Nanobody variants against a Lactobacillales MarR-type protein

The target was a helix-turn-helix MarR-type domain-containing protein from Lactobacillales, possibly a single domain of it. Its site spanned several helices, two strands and adjoining loops. All structures and binding effects here were computed, and none were measured.

Target sequence: MTIKNIRHFNRFYTQILGVFNNHVFDLKYSLLEMRVLGEIGRNQGIISNNLLPILSIDKTYLSRILRKLKQDDLIERKQDEQDLRIYHLYLTDKGQDLNNHIEEQSDNQVADNLKVLSSSEINELEQSMATIEKIFKKTHPK

Starting nanobody: DVQLQASGGGSVQAGGSLRLSCVASQNILDFYSMGWYRQVPGSQRERVALISKYGTLYAGSVEGRFTISRDNAKNSIYLQMNNLKPEDSAVYYCRANNDYDYWGQGTQVTVSS

Here is the predicted structure of the unmutated complex.
């Protein structure tokens, strides 16, 4: 019963997480490409291998995404001072502007979804989400 | 409610040095990154330097001359600017970000020929 209830919630909430739908944003970038850009923004200076566990994608797919983002001047690389085979990833100013736009559109979509809720329902939702996050940090510490 | 207080600007002769400071109202380890931007009237703000827990990055025009650093105990970042040139004259802004961008008040740097 408990396992089935959790799996039911996960399927339901995956549908709710349609925040980064392609027809809401510019069709040039996929949801995953936008997530990679955002994770570099949250972890400026990170190397690509450290992005793999955060994004739960394989190395070949990440490399393809990083190549596209670099070609479009959204990210830049800085060679490591001690190991010249390692590159640190940063957003360019163009990449930062696009990421800010993506964050703004995401905020707007959340606000639109909340319009039908009362203040007490929004508060209950926030508290419930904080509880879920606290619990899952124990099972998924990254 | 994040506040960033930038200071240390002023007037210097070409070849001189200045040190900018930016004090945050909260623990700077909570930010994803911090940095310095500059702007001349009529132009876009440009990134001069960025610092995060993973490293630093500089604009090509200032690399080797400017050094960004942080002091976690003082919730501050600094920009040491050496060998200043007239083209470095601008208003300098401190920036910090987490899920949002935060900007300090500008501090004017003026470099005379």
């Amino acid at each position: 019963m408990t396992i089935k209830n959790i799996r039911h919630f996960n399927r339901f909430y995956t549908q709710i997480l349609g925040v980064f739908n392609n027809h809401v944003f510019d069709l040039k970038y996929s949801l995953l490409e936008m997530r990679v850009l955002g994770e570099i923004g949250r972890n400026q200076g990170i190397i690509s291998n450290n992005l793999l566990p955060i994004l739960s994608i394989d190395k070949t797919y990440l490399s393809r995404i990083l190549r596209k983002l670099k070609q479009d001047d959204l990210i830049e690389r800085k060679q490591d001072e001690q190991d010249l085979r390692i590159y640190h990833l940063y957003l360019t100013d163009k990449g930062q502007d696009l990421n800010n736009h993506i964050e703004e559109q995401s905020d707007n979509q959340v606000a639109d979804n909340l319009k039908v809720l009362s203040s007490s329902e929004i508060n209950e939702l926030e508290q419930s989400m904080a509880t879920i996050e606290k619990i899952f940090k124990k099972t998924h510490p990254k | 409610d994040v506040q960033l207080q930038a200071s240390g600007g002023g007037s210097v002769q070409a070849g001189g040095s200045l040190r900018l400071s930016c004090v945050a109202s909260q623990n700077i380890l909570d930010f994803y990154s911090m940095g310095w931007y500059r702007q001349v009237p009529g132009s876009q703000r440009e990134r001069v330097a960025l610092i995060s827990k993973y490293g630093t990055l500089y604009a090509g025009s200032v690399e080797g001359r400017f050094t960004i650093s942080r002091d976690n105990a003082k919730n501050s970042i600094y920009l040491q600017m050496n060998n200043l040139k007239p083209e470095d004259s601008a208003v300098y802004y401190c920036r910090a970000n987490n899920d949002y961008d935060y900007w300090g008040q500008g501090t004017q740097v003026t470099v005379s020929s």

Residues are numbered sequentially along each chain, without an antibody scheme. Every change was made in the binder, on the working design, meaning the best one so far.

1. T56→I/R95→F. In CDR2, T56 hydrogen-bonded through its backbone to target K78 and Y90, while R95 in CDR3 hydrogen-bonded to target Q96. Compared with the starting design, the pair was predicted to reduce affinity sharply. No reliable pose emerged. Phenylalanine cannot replace arginine's hydrogen bond, which may have contributed.

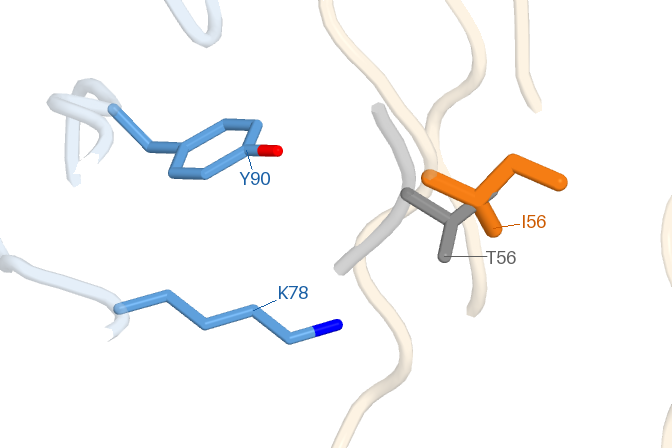
T56→I beside target K78 and Y90, with the old side chain gray, the new one orange and target residues blue. The close-ups each come from a single predicted structure, whose polar contacts are dashed; the text follows the consensus of the predictions, so the two can differ.

2. R95→Q/D99→E. R95 bonded to target Q96, and D99, also in CDR3, had no stable contact. Once these changes were in the sequence, predicted affinity was much lower, and the binding mode was uncertain. Both the shorter reach and the lost positive charge at 95 could matter beside an acidic target helix.

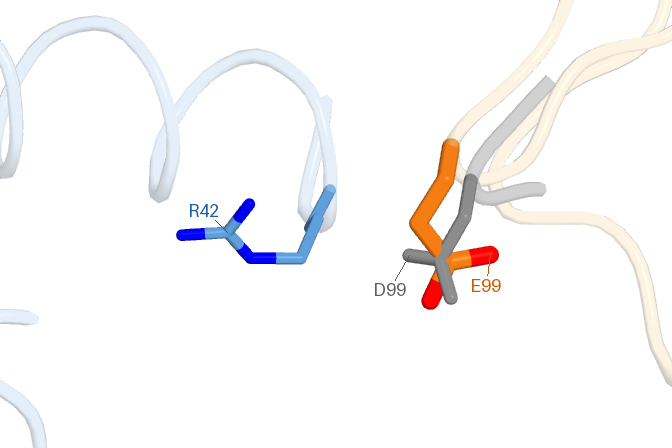
D99→E laid onto the earlier pose, with target R42.

3. Y32→T/G55→A. Y32 in CDR1 lay against target R42, and G55 in CDR2 grazed target Y90. Under these changes, computed affinity moved downward. The binder could not be placed reliably. Threonine offers arginine no aromatic face, and alanine may have constrained the CDR2 turn.

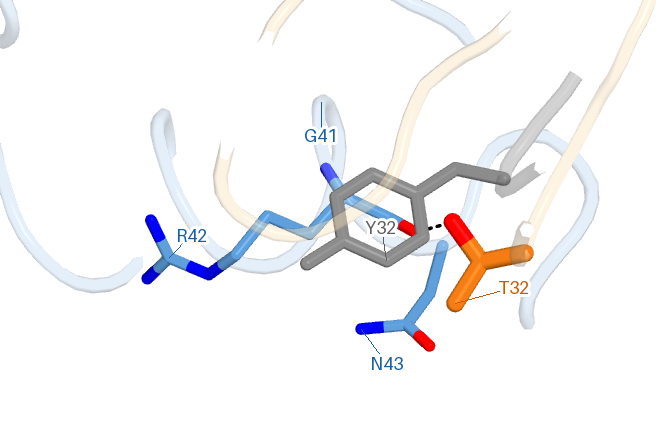
Y32→T with target G41, R42 and N43.

4. T56→L/R95→F. The original residues held target K78 and Y90 by backbone bonds and Q96 by a hydrogen bond, respectively. In this variant, the modelled interaction was greatly weakened, with no dependable pose. R95→F, shared with variant 1, was a suspect, although both variants also made position 56 hydrophobic.

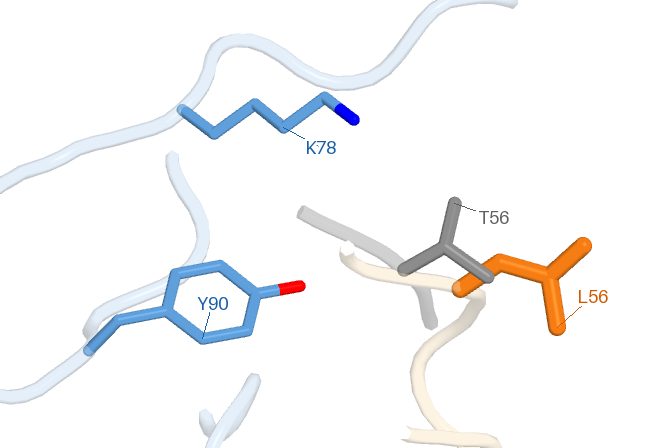
T56→L with target K78 and Y90.

5. L50→V/L57→H. In CDR2, L50 rested on target Q44 and Y90, and L57 on target E76, K78 and Y90. This binder was predicted to underperform the working design. V50 reached only Q44, while H57 hydrogen-bonded to E76 and kept Y90 but lost K78. Binder N97 gained a bond to the target R42 backbone, but Y54 lost its packing against target N43 and Q44, and T56 its bond to Y90. A looser CDR2 apparently outweighed the new bonds.

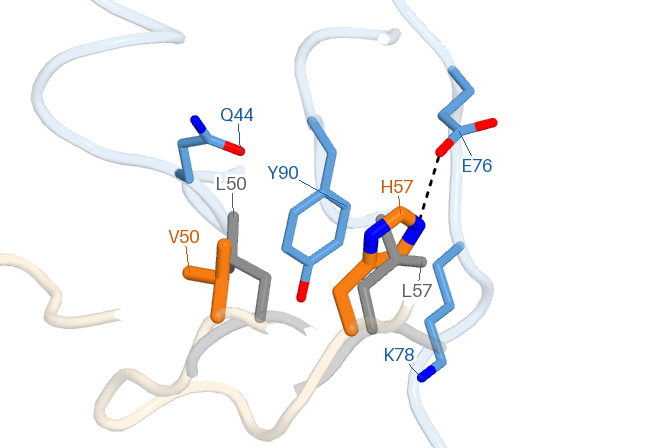
L50→V/L57→H with target Q44, E76, K78 and Y90.

6. S52→R/L57→G. S52 in CDR2 hydrogen-bonded to the backbone of target Q44, and L57 covered the target strands. Here the changes lowered predicted binding steeply and left the pose unresolved. Arginine was probably too large for serine's place, and glycine left no side chain to cover E76, K78 and Y90.

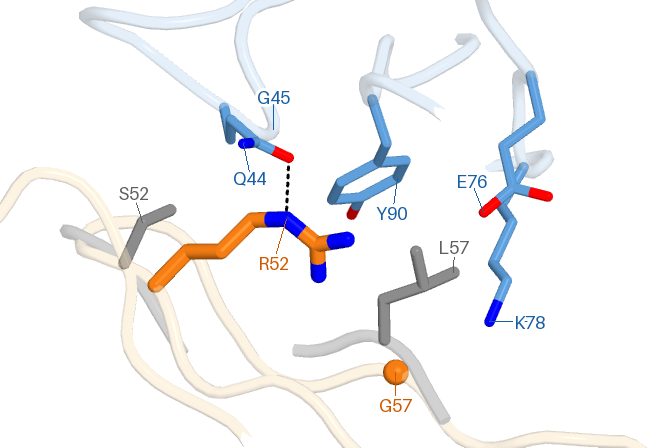
S52→R/L57→G with target Q44, G45, E76, K78 and Y90.

7. L50→M/L57→V. The two leucines flanked target Y90, also touching Q44 and E76/K78, respectively. Compared with the working design, the pair was predicted to reduce affinity. No trustworthy pose was found. Both replacements were hydrophobic, so shape may have mattered, as valine is shorter and methionine more flexible.

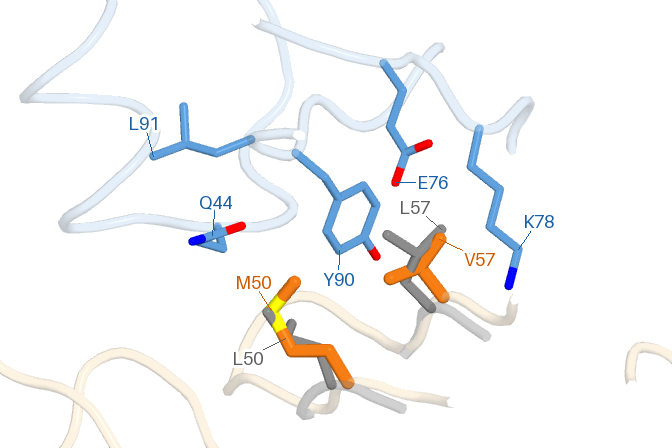
L50→M/L57→V with target Q44, E76, K78, Y90 and L91.

8. R95→E/Y100→L. R95 bonded to target Q96, while Y100 in CDR3 only brushed target D107. With these changes in place, expected affinity was far lower and the placement doubtful. Reversing the charge at 95 plausibly introduced repulsion from the acidic helix, though losing the tyrosine may also have counted.

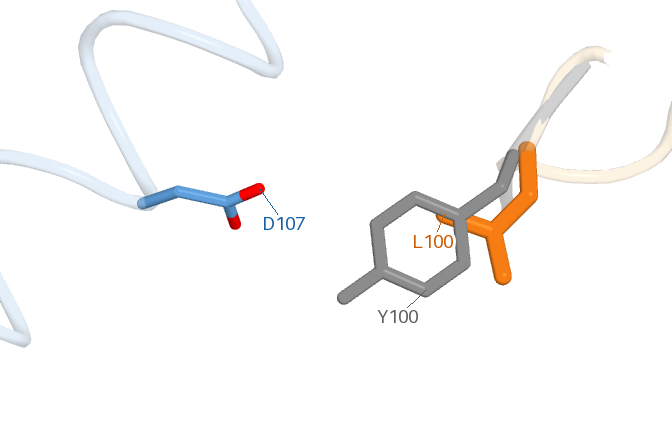
Y100→L laid onto the earlier pose, with target D107.

9. L57→K/D99→R. L57 lay across target E76, K78 and Y90, and D99 had no lasting partner. Under this pair, predicted affinity moved upward, and the variant became the working design. K57 kept all three contacts, and R99 formed salt bridges with target E103 and D107. Lysine's long stem could pack like leucine while bringing a positive charge near E76, and arginine likely suited the acidic helix better than aspartate.

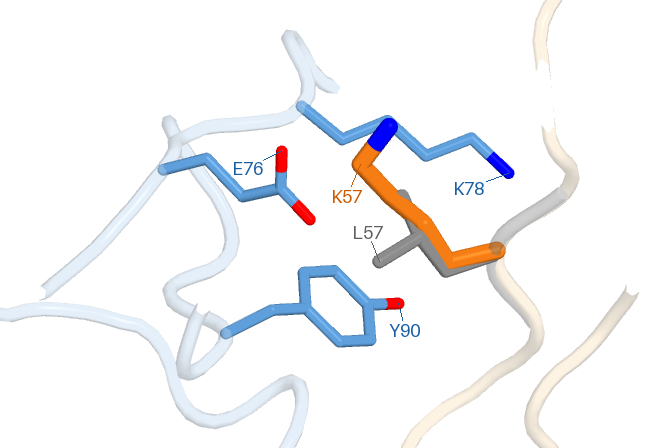
L57→K with target E76, K78 and Y90.

10. Y54→L/R99→N. Y54 in CDR2 covered the target loop from N43 to I46 and hydrogen-bonded to N43, while R99 paired with target E103 and D107. In this variant, the computed interaction was strengthened, and both changes were carried forward alongside K57. L54 retained packing with N43, G45 and I46, and binder N99 rested against E103 without the salt bridges. Framework Y37 gained contact with target D93 and binder N97 bonded to target Q96, as R95 drew away from it. A small resettling of the interface may have repaid the lost bonds, but neither change could be credited alone.

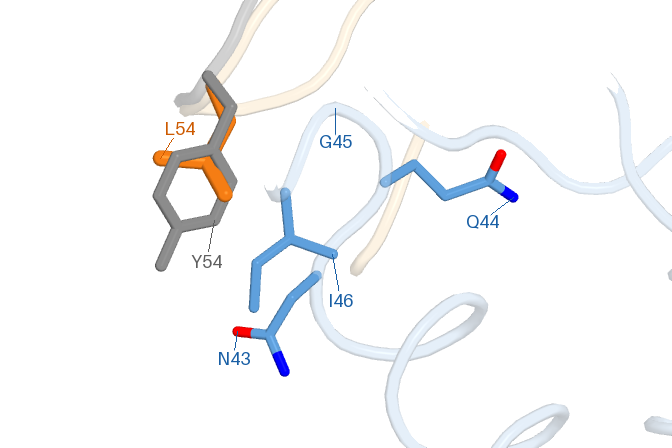
Y54→L with target N43, Q44, G45 and I46.

11. L54→I/G55→R. L54 sat against target N43, G45 and I46, and G55 skimmed target Q44 and Y90. This binder was predicted to fall far short of the working design and had no settled pose. Isoleucine's branching near the backbone, or arginine's bulk, may have distorted the turn.

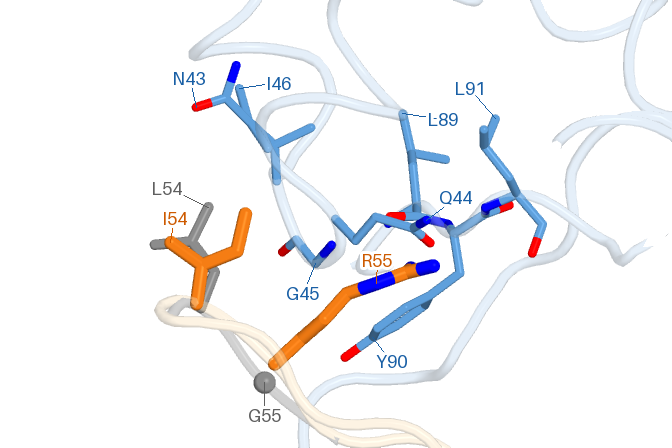
L54→I/G55→R laid onto the earlier pose, with target N43 to I46 and L89 to L91.

12. G55→F/N99→E. G55 lightly touched target Q44 and Y90, and binder N99 leaned on target E103. Here predicted binding dropped heavily, with no credible placement. Glutamate would face the like charges of E103 and D107, and phenylalanine could have crowded the turn.

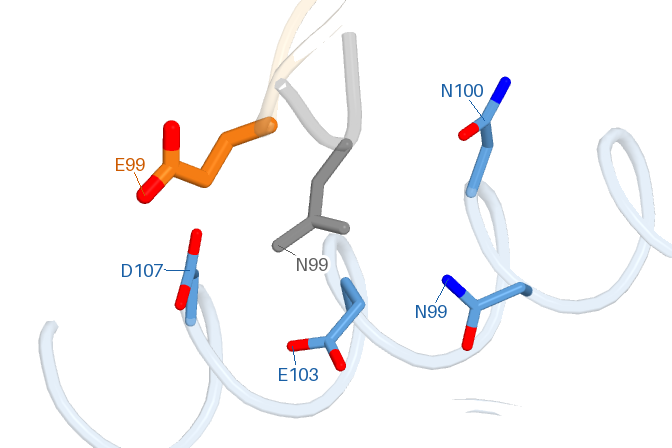
Binder N99→E laid onto the earlier pose, with target N99, N100, E103 and D107.

13. L54→Q/K57→I. L54 contacted the target loop, while K57 lay over the strands and formed a salt bridge with target E76. Relative to the working design, the pair was predicted to cut affinity severely. The pose was uncertain. Isoleucine could not keep the salt bridge, and polar glutamine probably suited target I46 less well.

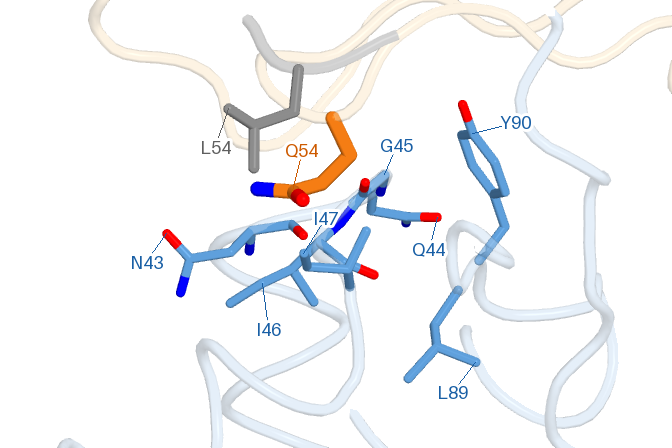
L54→Q laid onto the earlier pose, with target N43 to I47, L89 and Y90.

14. G55→R/Y100→F. G55 sat at the edge of target Q44 and Y90, and Y100 by now hydrogen-bonded to target D107. Once both were replaced, modelled affinity was much lower, and no clear pose remained. Phenylalanine lacks the hydroxyl presumably behind that bond, but G55→R, shared with variant 11, might alone explain the loss.

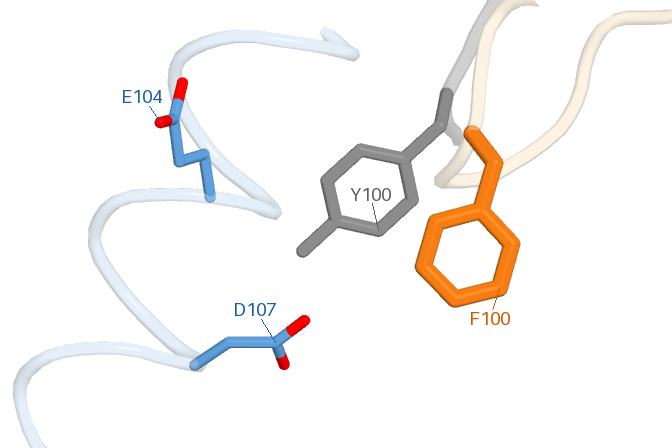
Y100→F laid onto the earlier pose, with target E104 and D107.

15. S52→K/R95→N. S52 nestled against target Q44 and bonded to its backbone, whereas R95 now scarcely reached target Q96. Under these changes, predicted affinity moved far downward, without a reliable pose. As in variant 6, a long side chain at 52 probably did not fit, though R95 may have mattered beyond its direct contacts.

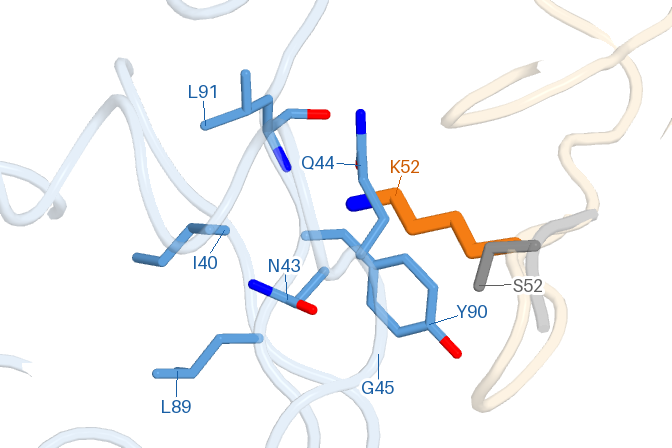
S52→K laid onto the earlier pose, with target I40, N43 to G45 and L89 to L91.

The best design overall was variant 10, carrying Y54→L/L57→K/D99→N relative to the start. It was predicted to bind far better than the starting nanobody, with moderate confidence in its interface.

Final sequence: DVQLQASGGGSVQAGGSLRLSCVASQNILDFYSMGWYRQVPGSQRERVALISKLGTKYAGSVEGRFTISRDNAKNSIYLQMNNLKPEDSAVYYCRANNNYDYWGQGTQVTVSS

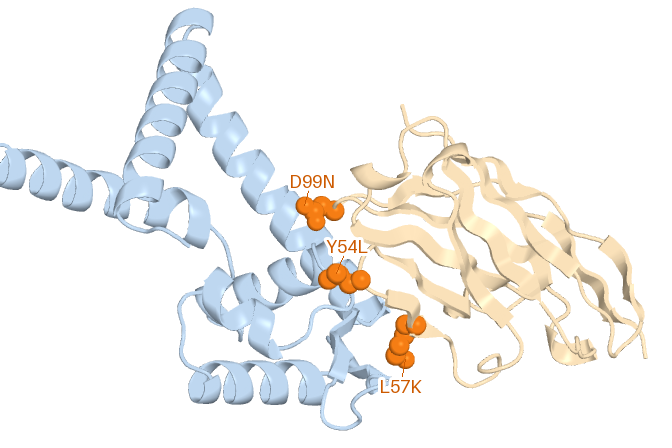
The final complex, with the target pale blue, the binder pale orange and side chains differing from the start as orange spheres.

For this target, the predictions favored a CDR2 fitted closely to the N43–I46 loop and the strands: leucine at 50, a small hydrogen-bonding serine at 52, leucine at 54, glycine at 55, threonine at 56 with its backbone bonds, and a long, positive lysine at 57 beside target E76. Around it, binder Y32 covered target R42, framework Y37 bonded to target D93, and framework R47 held target E76 and the L91 backbone. In CDR3, they favored retaining R95, asparagine or arginine at 99, and hydrogen bonds from binder N97, Y100 and D101 to target Q96, N100 and D107. They argued against bulk at 52 or 55, short or β-branched residues at 57, and acids at 95 or 99. Because changes always came in pairs, each single-position preference remained an inference.